Engineer: The target is the metal-binding domain protein of the mycothiol-dependent maleylpyruvate isomerase family from Acidimicrobiales: MDPQVLNHAQQVAADVMSNVSSEQLDLPTPCDNWNVGQLIDHLVGAQHWAASGIRGSEMRDAAGASQGDFNGAFQAAAQDALDAFSEDGAMERTVNPGFGDMPATGLLGLAVTDTICHAWDLATATGQNNDLAPELSAQALVGARHTIQPAFRTEDGSLFGPEQHAPAGANNATQLAAFLGRKV

The starting design is a 68-residue minibinder: MKEEFTLEDFKKAKRLIYYAFDFGFKAMFGEDVDEEEKEELLEEATEFFKENRDQIAEFAKKYGSFRI

Backbone model:
């Protein structure tokens, strides 16, 4: 398993984030519970969470990242997570991110999927091109189909929302978002 | 008397989902997957979520969703 797949997802997210202005922070996103600022806070926090999980260390705080230099905050958090997953032997670990033992590769898979899907949410919310990383998005959709079971879905989206169907000809990132319960 | 759904039960729900991401990540790259282990995990997760879906959803609202 190569942690460079996380770096790819992070670069996609960073590029999208670099085109967000502070005036857009209050815009709604495809995540009903988050505006753009809250989504950015999550993107930064998720990188810190992943790093802490792989290392067994305390999580760095990402609260309010969107209220400052959020591009710098994301780049720093992304680099820290990538460094953590790139440590010798990291991919062979059994880790406990606070809810029991799991393989390090499972944590990496979660981090990659979270990052690419929320990059799509951010691009969509801010009116950017959301045809993000077509090959990686197609791969992430394959992975998501193996992971997400019907039992994990709720009609109100309090867990995973109902599967949505992307229009014919939709780009791969939009197909992934629809599979993960986004209205497209 | 019916057992109450606890924070430890919610953590189990998180663990089952996040463990499933290991099989998903292997599938992303065509890596070998122990299909028996995968089937056992997904069956356990499916049964646990079917039994506790409303409580898992309530805890996700209180303690943060684990959905992507």
């Amino acid at each position: 398993m190569d942690p460079q797949v996380l770096n790819h997802a992070q670069q996609v997210a960073a590029d999208v984030m670099s085109n967000v202005s502070s005036e857009q922070l209050d815009l709604p996103t495809p995540c009903d519970n988050w505006n753009v600022g809250q989504l950015i806070d999550h993107l930064v926090g998720a990188q810190h969470w992943a790093a802490s999980g792989i290392r067994g260390s305390e999580m760095r705080d990402a609260a309010g990242a969107s209220q400052g230099d959020f591009n710098g905050a994301f780049q720093a958090a992304a680099q820290d997570a990538l460094d953590a997953f790139s440590e010798d032997g990291a991919m062979e670990r059994t880790v406990n991110p606070g809810f029991g033992d799991m393989p390090a590769t499972g944590l990496l898979g979660l981090a990659v999927t979270d990052t690419i899907c929320h990059a799509w949410d951010l691009a969509t919310a801010t009116g950017q091109n959301n045809d993000l990383a077509p090959e990686l998005s197609a791969q992430a959709l394959v992975g998501a189909r193996h992971t997400i079971q019907p039992a994990f879905r709720t009609e109100d989206g309090s867990l995973f929302g109902p599967e949505q169907h992307a229009p014919a000809g939709a780009n791969n990132a939009t197909q992934l978002a629809a599979f993960l319960g986004r209205k497209v | 008397m019916k057992e109450e759904f606890t924070l430890e039960d919610f953590k189990k729900a998180k663990r089952l989902i996040y463990y499933a991401f290991d099989f998903g990540f292997k599938a992303m790259f065509g890596e070998d997957v122990d299909e028996e282990e995968k089937e056992e995990l997904l069956e356990e997760a499916t049964e646990f979520f079917k039994e506790n879906r409303d409580q898992i959803a309530e805890f996700a609202k209180k303690y943060g969703s684990f959905r992507i």

How does it sit?

Analyst: Its first helix lies across the target's Phe99, Met102, Leu110 and Thr147. The second covers the target's Ala151, Phe152 and Leu159, and the tail reaches the target's Asp114 and Arg182. These structures, and every verdict on binding, come from computation rather than measurement. Each candidate is compared with the incumbent, the best design so far.

Engineer: Binder Tyr19 rests on target Met102 and Pro103, while Gly24 grazes Gly143, His146 and Thr147. Does Y19V with G24L strengthen or weaken the complex?

Analyst: Weakens it, by prediction. Val19 keeps the same partners and Leu24 meets target Gly143, Ala144 and Thr147, but binder Phe21 loses Thr147. Leucine may wedge the helices apart.

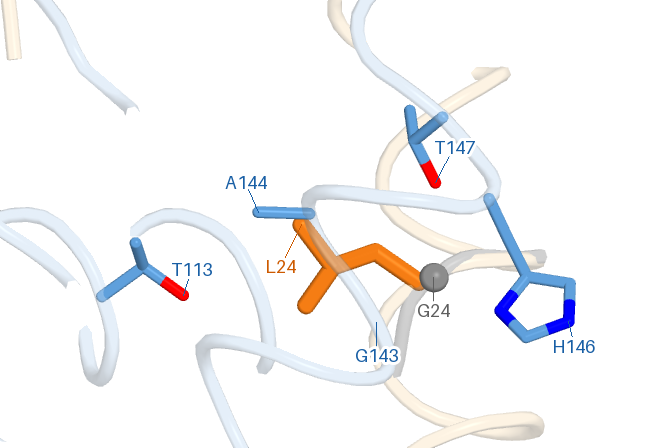
G24L near target Gly143, Ala144 and Thr147, with the old side chain gray, the new one orange and target residues blue. Here and below, any dashes link polar atoms that lie close in one sampled model; only those that persist from model to model count as bonds in the text.

Engineer: Binder Lys14 touches target Phe99, and Tyr18 touches Trp49, Phe99, Met102 and Leu110. What's the likely effect of K14G with Y18M?

Analyst: Likely no real change in binding. Gly14 only brushes Phe99, but Met18 retains Met102 and Leu110, which may be enough hydrophobic cover.

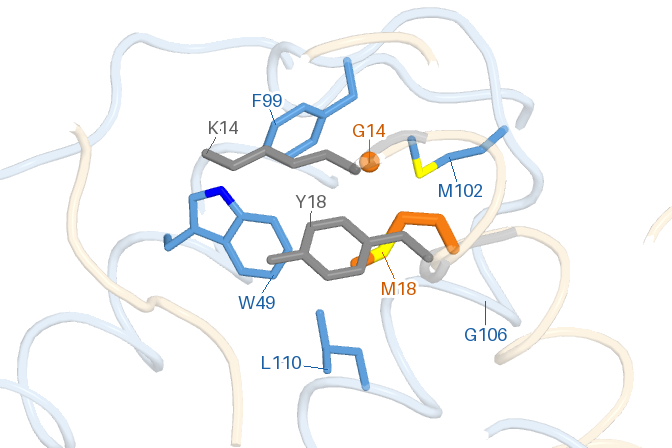
Y18M and K14G beside target Trp49, Phe99, Met102 and Leu110.

Engineer: Binder Ala60 skims target Ser158 and Leu159; Lys61 touches Ser158 and forms a salt bridge with Asp156. Is A60V with K61E likely to gain or lose affinity?

Analyst: Likely to lose affinity. Val60 adds nothing and Glu61 has no stable partner, plausibly because Asp156 repels another acid.

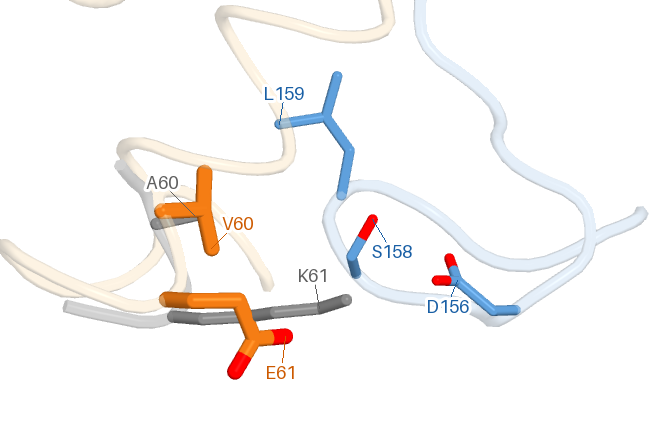
A60V and K61E near target Asp156, Ser158 and Leu159.

Engineer: Binder Phe21 sits on target Leu110, Thr113 and Thr147, and Phe25 on Met1, Val5, Thr105, Leu108 and Gly109. Judge F21L with F25Y: does binding drop?

Analyst: Yes, it's predicted to drop. Leu21 gives up Thr113 and Tyr25 gives up Val5. Leucine may underfill its site, though either mutation could be responsible.

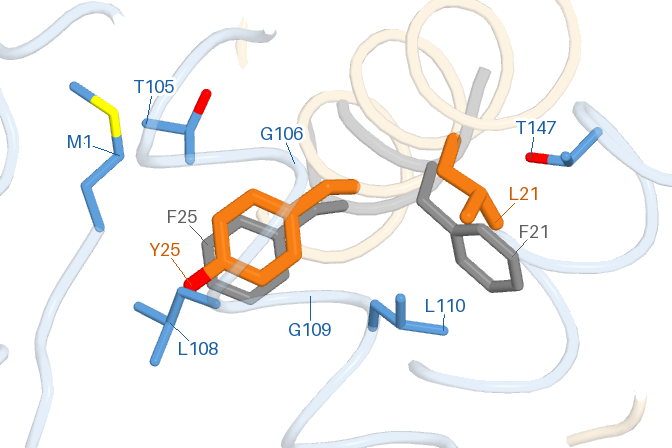
F21L and F25Y against target Thr105, Leu108, Leu110 and Thr147.

Engineer: Binder Ile17 lies against target Phe152 and Phe160. Does I17Y, with F21H at that Leu110 site, make a better binder?

Analyst: No, a worse one in the model. Tyr17 keeps both phenylalanines, while His21 misses Thr113. A smaller, polar ring probably suits this largely hydrophobic site poorly.

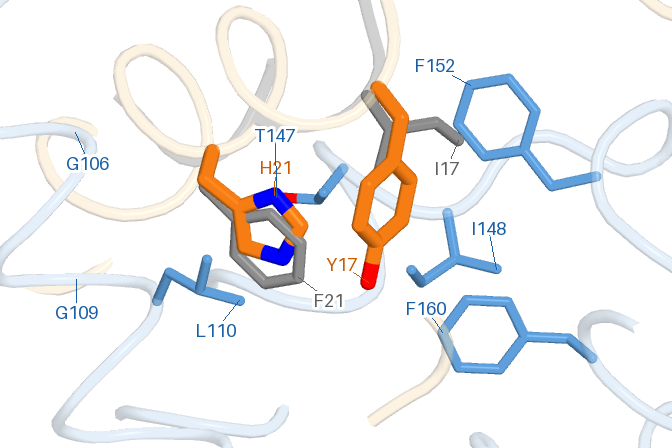
F21H and I17Y among target Leu110, Thr147, Phe152 and Phe160.

Engineer: Binder Lys11 leans on target Phe99. Does K11N, with F21Y at the same Leu110 site, strengthen or weaken the complex?

Analyst: Neither, as predicted. Asn11 still touches Phe99, and Tyr21 trades target Thr113 for Gly106. So losing Thr113 needn't be costly, perhaps provided a large ring remains.

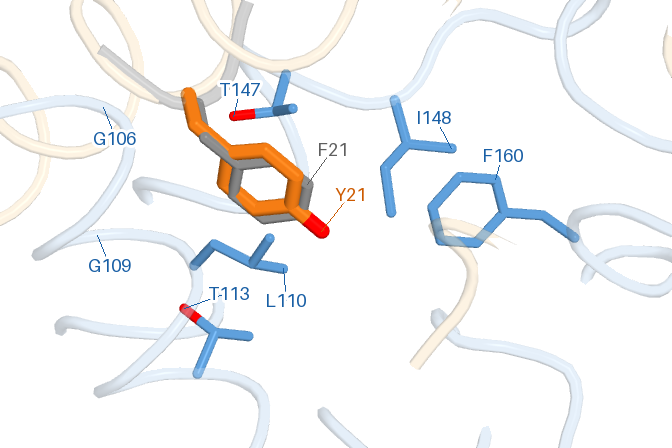
F21Y near target Gly106, Leu110, Thr113 and Thr147.

Engineer: Binder Asp22 touches target Pro103 and hydrogen-bonds to Thr105 and the Gly106 backbone. What's the likely effect of D22S with I17F, beside target Phe152 and Phe160?

Analyst: Likely little change in binding. Phe17 adds target Ile148, while Ser22 stays against Pro103 and Thr105 without the hydrogen bonds. Gain and loss may cancel.

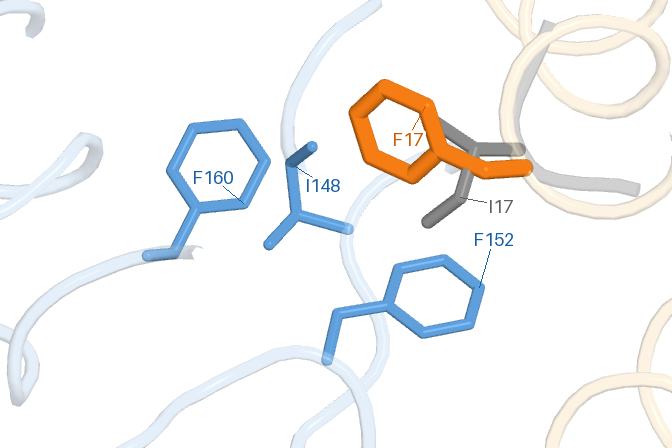
I17F beside target Ile148, Phe152 and Phe160.

Engineer: Binder Phe29 touches target Val5, and Phe21 still sits on Leu110, Thr113 and Thr147. Is F21W with F29M likely to gain or lose affinity?

Analyst: Likely to gain, and it becomes the incumbent. Trp21 keeps those partners and adds target Gly106 and Ala144; Met29 retains Val5. The broader ring plausibly fills the site better, though its effect isn't isolated.

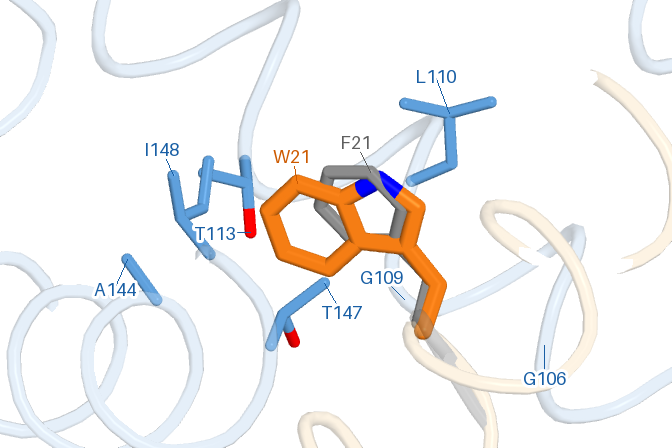
F21W among target Gly106, Leu110, Thr113, Ala144 and Thr147.

Engineer: Binder Glu31 touches target Met1. Arg53 contacts Ala151 and Thr154 and hydrogen-bonds to the Ala151 backbone. Judge E31L with R53K: does binding drop?

Analyst: No, predicted binding climbs, and both mutations carry forward. Lys53 adds a hydrogen bond to the target's Arg153 backbone, and Leu31 gives Met1 a hydrophobic neighbor. Either could help.

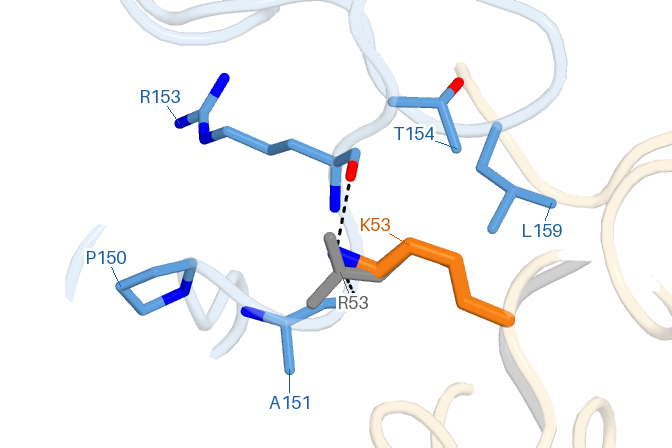
R53K beside target Ala151, Arg153 and Thr154.

Engineer: Does K53I, at that target loop, with K11Y, next to target Phe99, make a better binder?

Analyst: No, it's computed to be no different. Tyr11 stays on Phe99. Ile53 forfeits the hydrogen bonds but nestles against target Thr154 and Leu159, which may compensate.

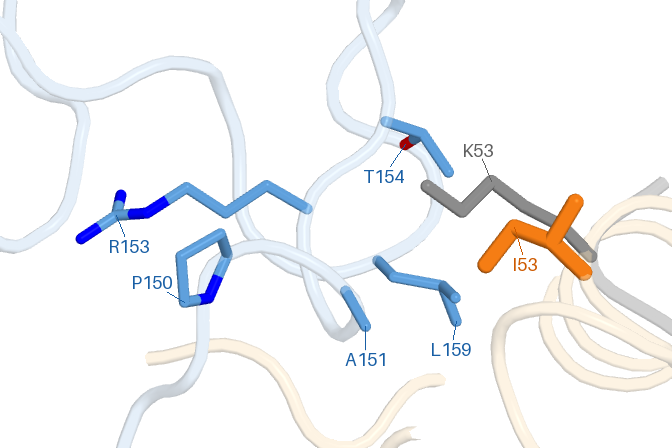
K53I near target Ala151, Arg153, Thr154 and Leu159.

Engineer: Binder Phe25 now covers target Met1, Thr105, Leu108 and Gly109; Phe49 covers Ala151, Phe152 and Leu159. Does F25T with F49Q strengthen or weaken the complex?

Analyst: The prediction is that it weakens. Thr25 hydrogen-bonds to the Thr105 backbone but loses Leu108, and Gln49 keeps its partners. Polar groups probably replace these rings' hydrophobic surface poorly.

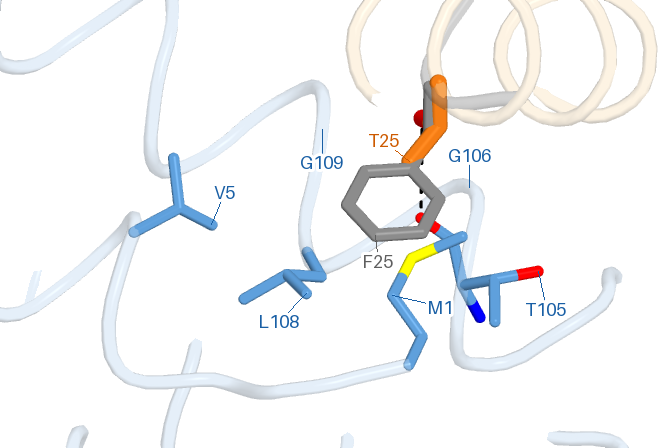
F25T near target Met1, Thr105, Leu108 and Gly109.

Engineer: Binder Arg15 lies along target Phe99 and Gly100 and hydrogen-bonds to the Asp101 backbone. What's the likely effect of R15P with F25L, over target Leu108?

Analyst: Likely a large loss in binding. Leu25 keeps phenylalanine's partners, whereas Pro15 hardly reaches Asp101. Proline lacks a backbone NH and may disrupt the first helix.

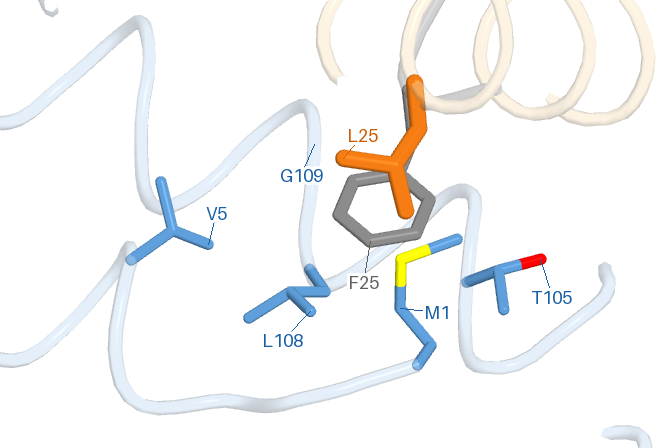
F25L against target Met1, Thr105, Leu108 and Gly109.

Engineer: Binder Arg67 now pairs with target Asp32, hydrogen-bonds to the Gly157 backbone and touches Leu159 and Phe160. Is R67P with K11R, beside target Phe99, likely to gain or lose affinity?

Analyst: Likely to lose. Arg11 retains Phe99. Pro67 shifts to target Leu110, its backbone hydrogen-bonding to His42 and His118, which apparently doesn't replace arginine's salt bridge and loop contacts.

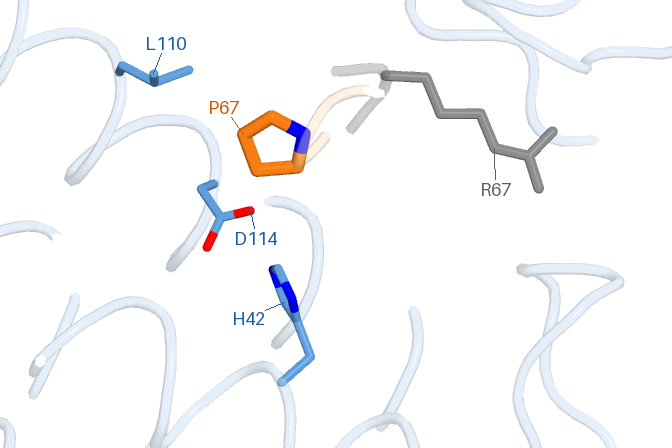
R67P near target His42, Leu110 and Asp114, with the old binder laid onto the new pose.

Engineer: Binder Gly24 lightly touches target Gly143, His146 and Thr147, and Lys53 bonds to the Ala151 and Arg153 backbones. Judge G24E with K53A: does binding drop?

Analyst: Yes, sharply, in the prediction. Glu24 hydrogen-bonds to His146, but Ala53 has no lasting contact. Crowding at 24 and an emptied site at 53 could both contribute.

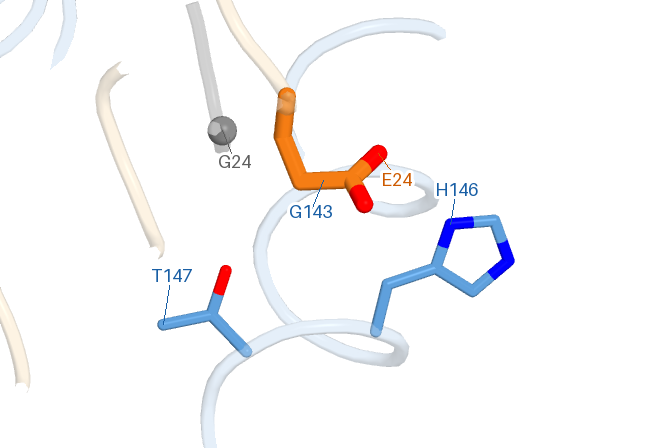
G24E beside target Gly143, His146 and Thr147.

Engineer: Binder Ala45 touches target Phe152, and Thr46 touches Ala151. Does A45W with T46M make a better binder?

Analyst: No, a far worse one, as modelled. Met46 adds target Gln149, but Trp45 finds no steady partner. Tryptophan may not fit where alanine tucks against Phe152.

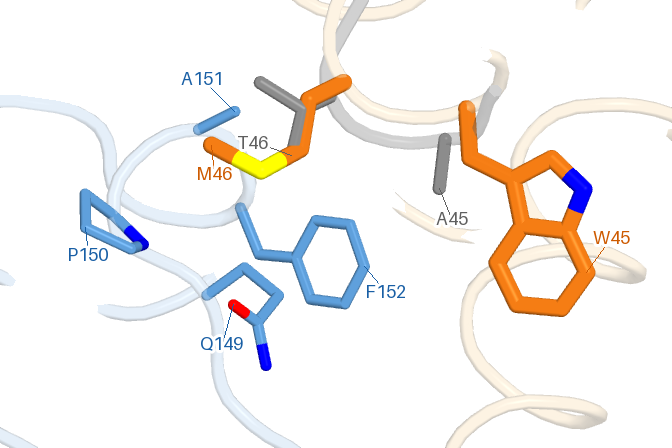
A45W and T46M near target Gln149, Ala151 and Phe152.

Engineer: Binder Ala27 touches target His146, and Arg15 still follows Phe99 through Asp101. Does R15Q with A27F strengthen or weaken the complex?

Analyst: Neither, by prediction. Phe27 keeps His146 and Gln15 touches only Asp101, while binder Leu7 and Phe10 pick up Phe99. Arginine seems dispensable, which fits proline's earlier cost being structural.

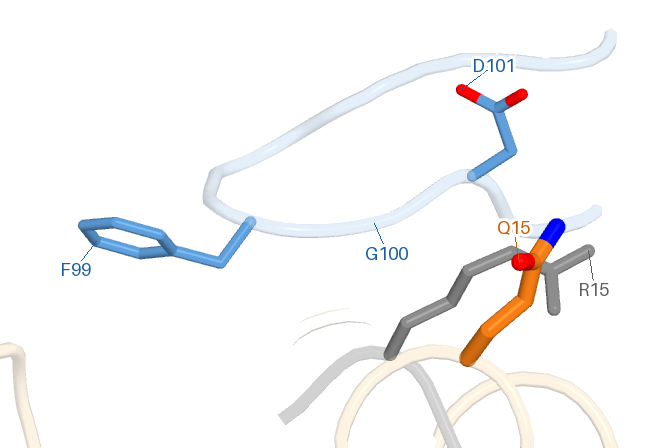
R15Q beside target Phe99, Gly100 and Asp101.

Engineer: Binder Phe66 rests on target Leu159, and Phe25 on Met1, Thr105, Leu108 and Gly109. What's the likely effect of F25Y with F66L?

Analyst: Likely a gain in binding, making it the incumbent. Leu66 keeps Leu159, Tyr25 drops Met1, and binder Trp21 adds target Gly109 and Ile148. The pose may settle better, but the contacts don't clearly explain the gain. F25Y also appears in a weaker candidate with F21L, so its context may matter.

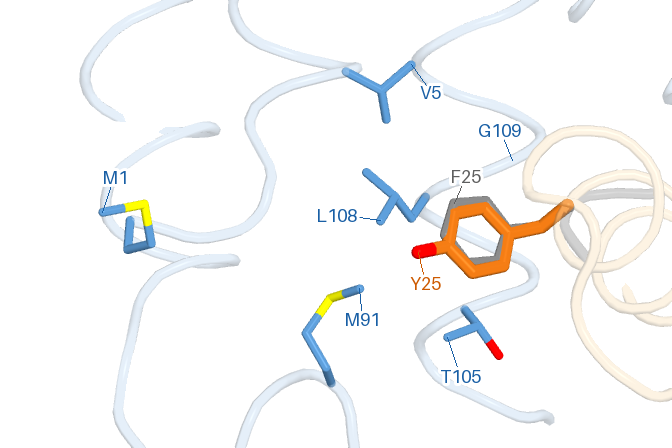
F25Y near target Met1, Thr105, Leu108 and Gly109.

Engineer: Which design is best overall?

Analyst: That one, carrying F21W, F25Y, F29M, E31L, R53K and F66L. It has a confidently modelled interface and is predicted to bind far better than the start: MKEEFTLEDFKKAKRLIYYAWDFGYKAMMGLDVDEEEKEELLEEATEFFKENKDQIAEFAKKYGSLRI

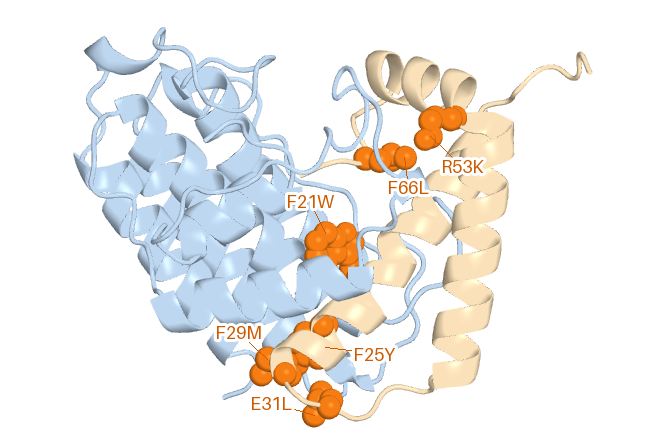
The final complex, with the target pale blue, the binder pale orange and side chains that differ from the start as orange spheres.

Engineer: What does this target want from a binder?

Analyst: With the caveat that mutations come in pairs, the predictions favor a large aromatic at binder position 21, ideally tryptophan, between target Leu110 and Thr147. They favor rings at 25, over target Leu108, and at 49, against target Phe152, with a hydrophobic residue at 17 and leucine at 66.

Along the target's loops, they favor binder Lys61 for Asp156, Arg67 for Asp32, and a side chain at 53 that reaches Thr154, such as lysine. Binder positions 11 and 14 look tolerant. They disfavor bulk at 24 and 45, leucine or histidine at 21, alanine at 53, an acid at 61, and proline at 15 or 67.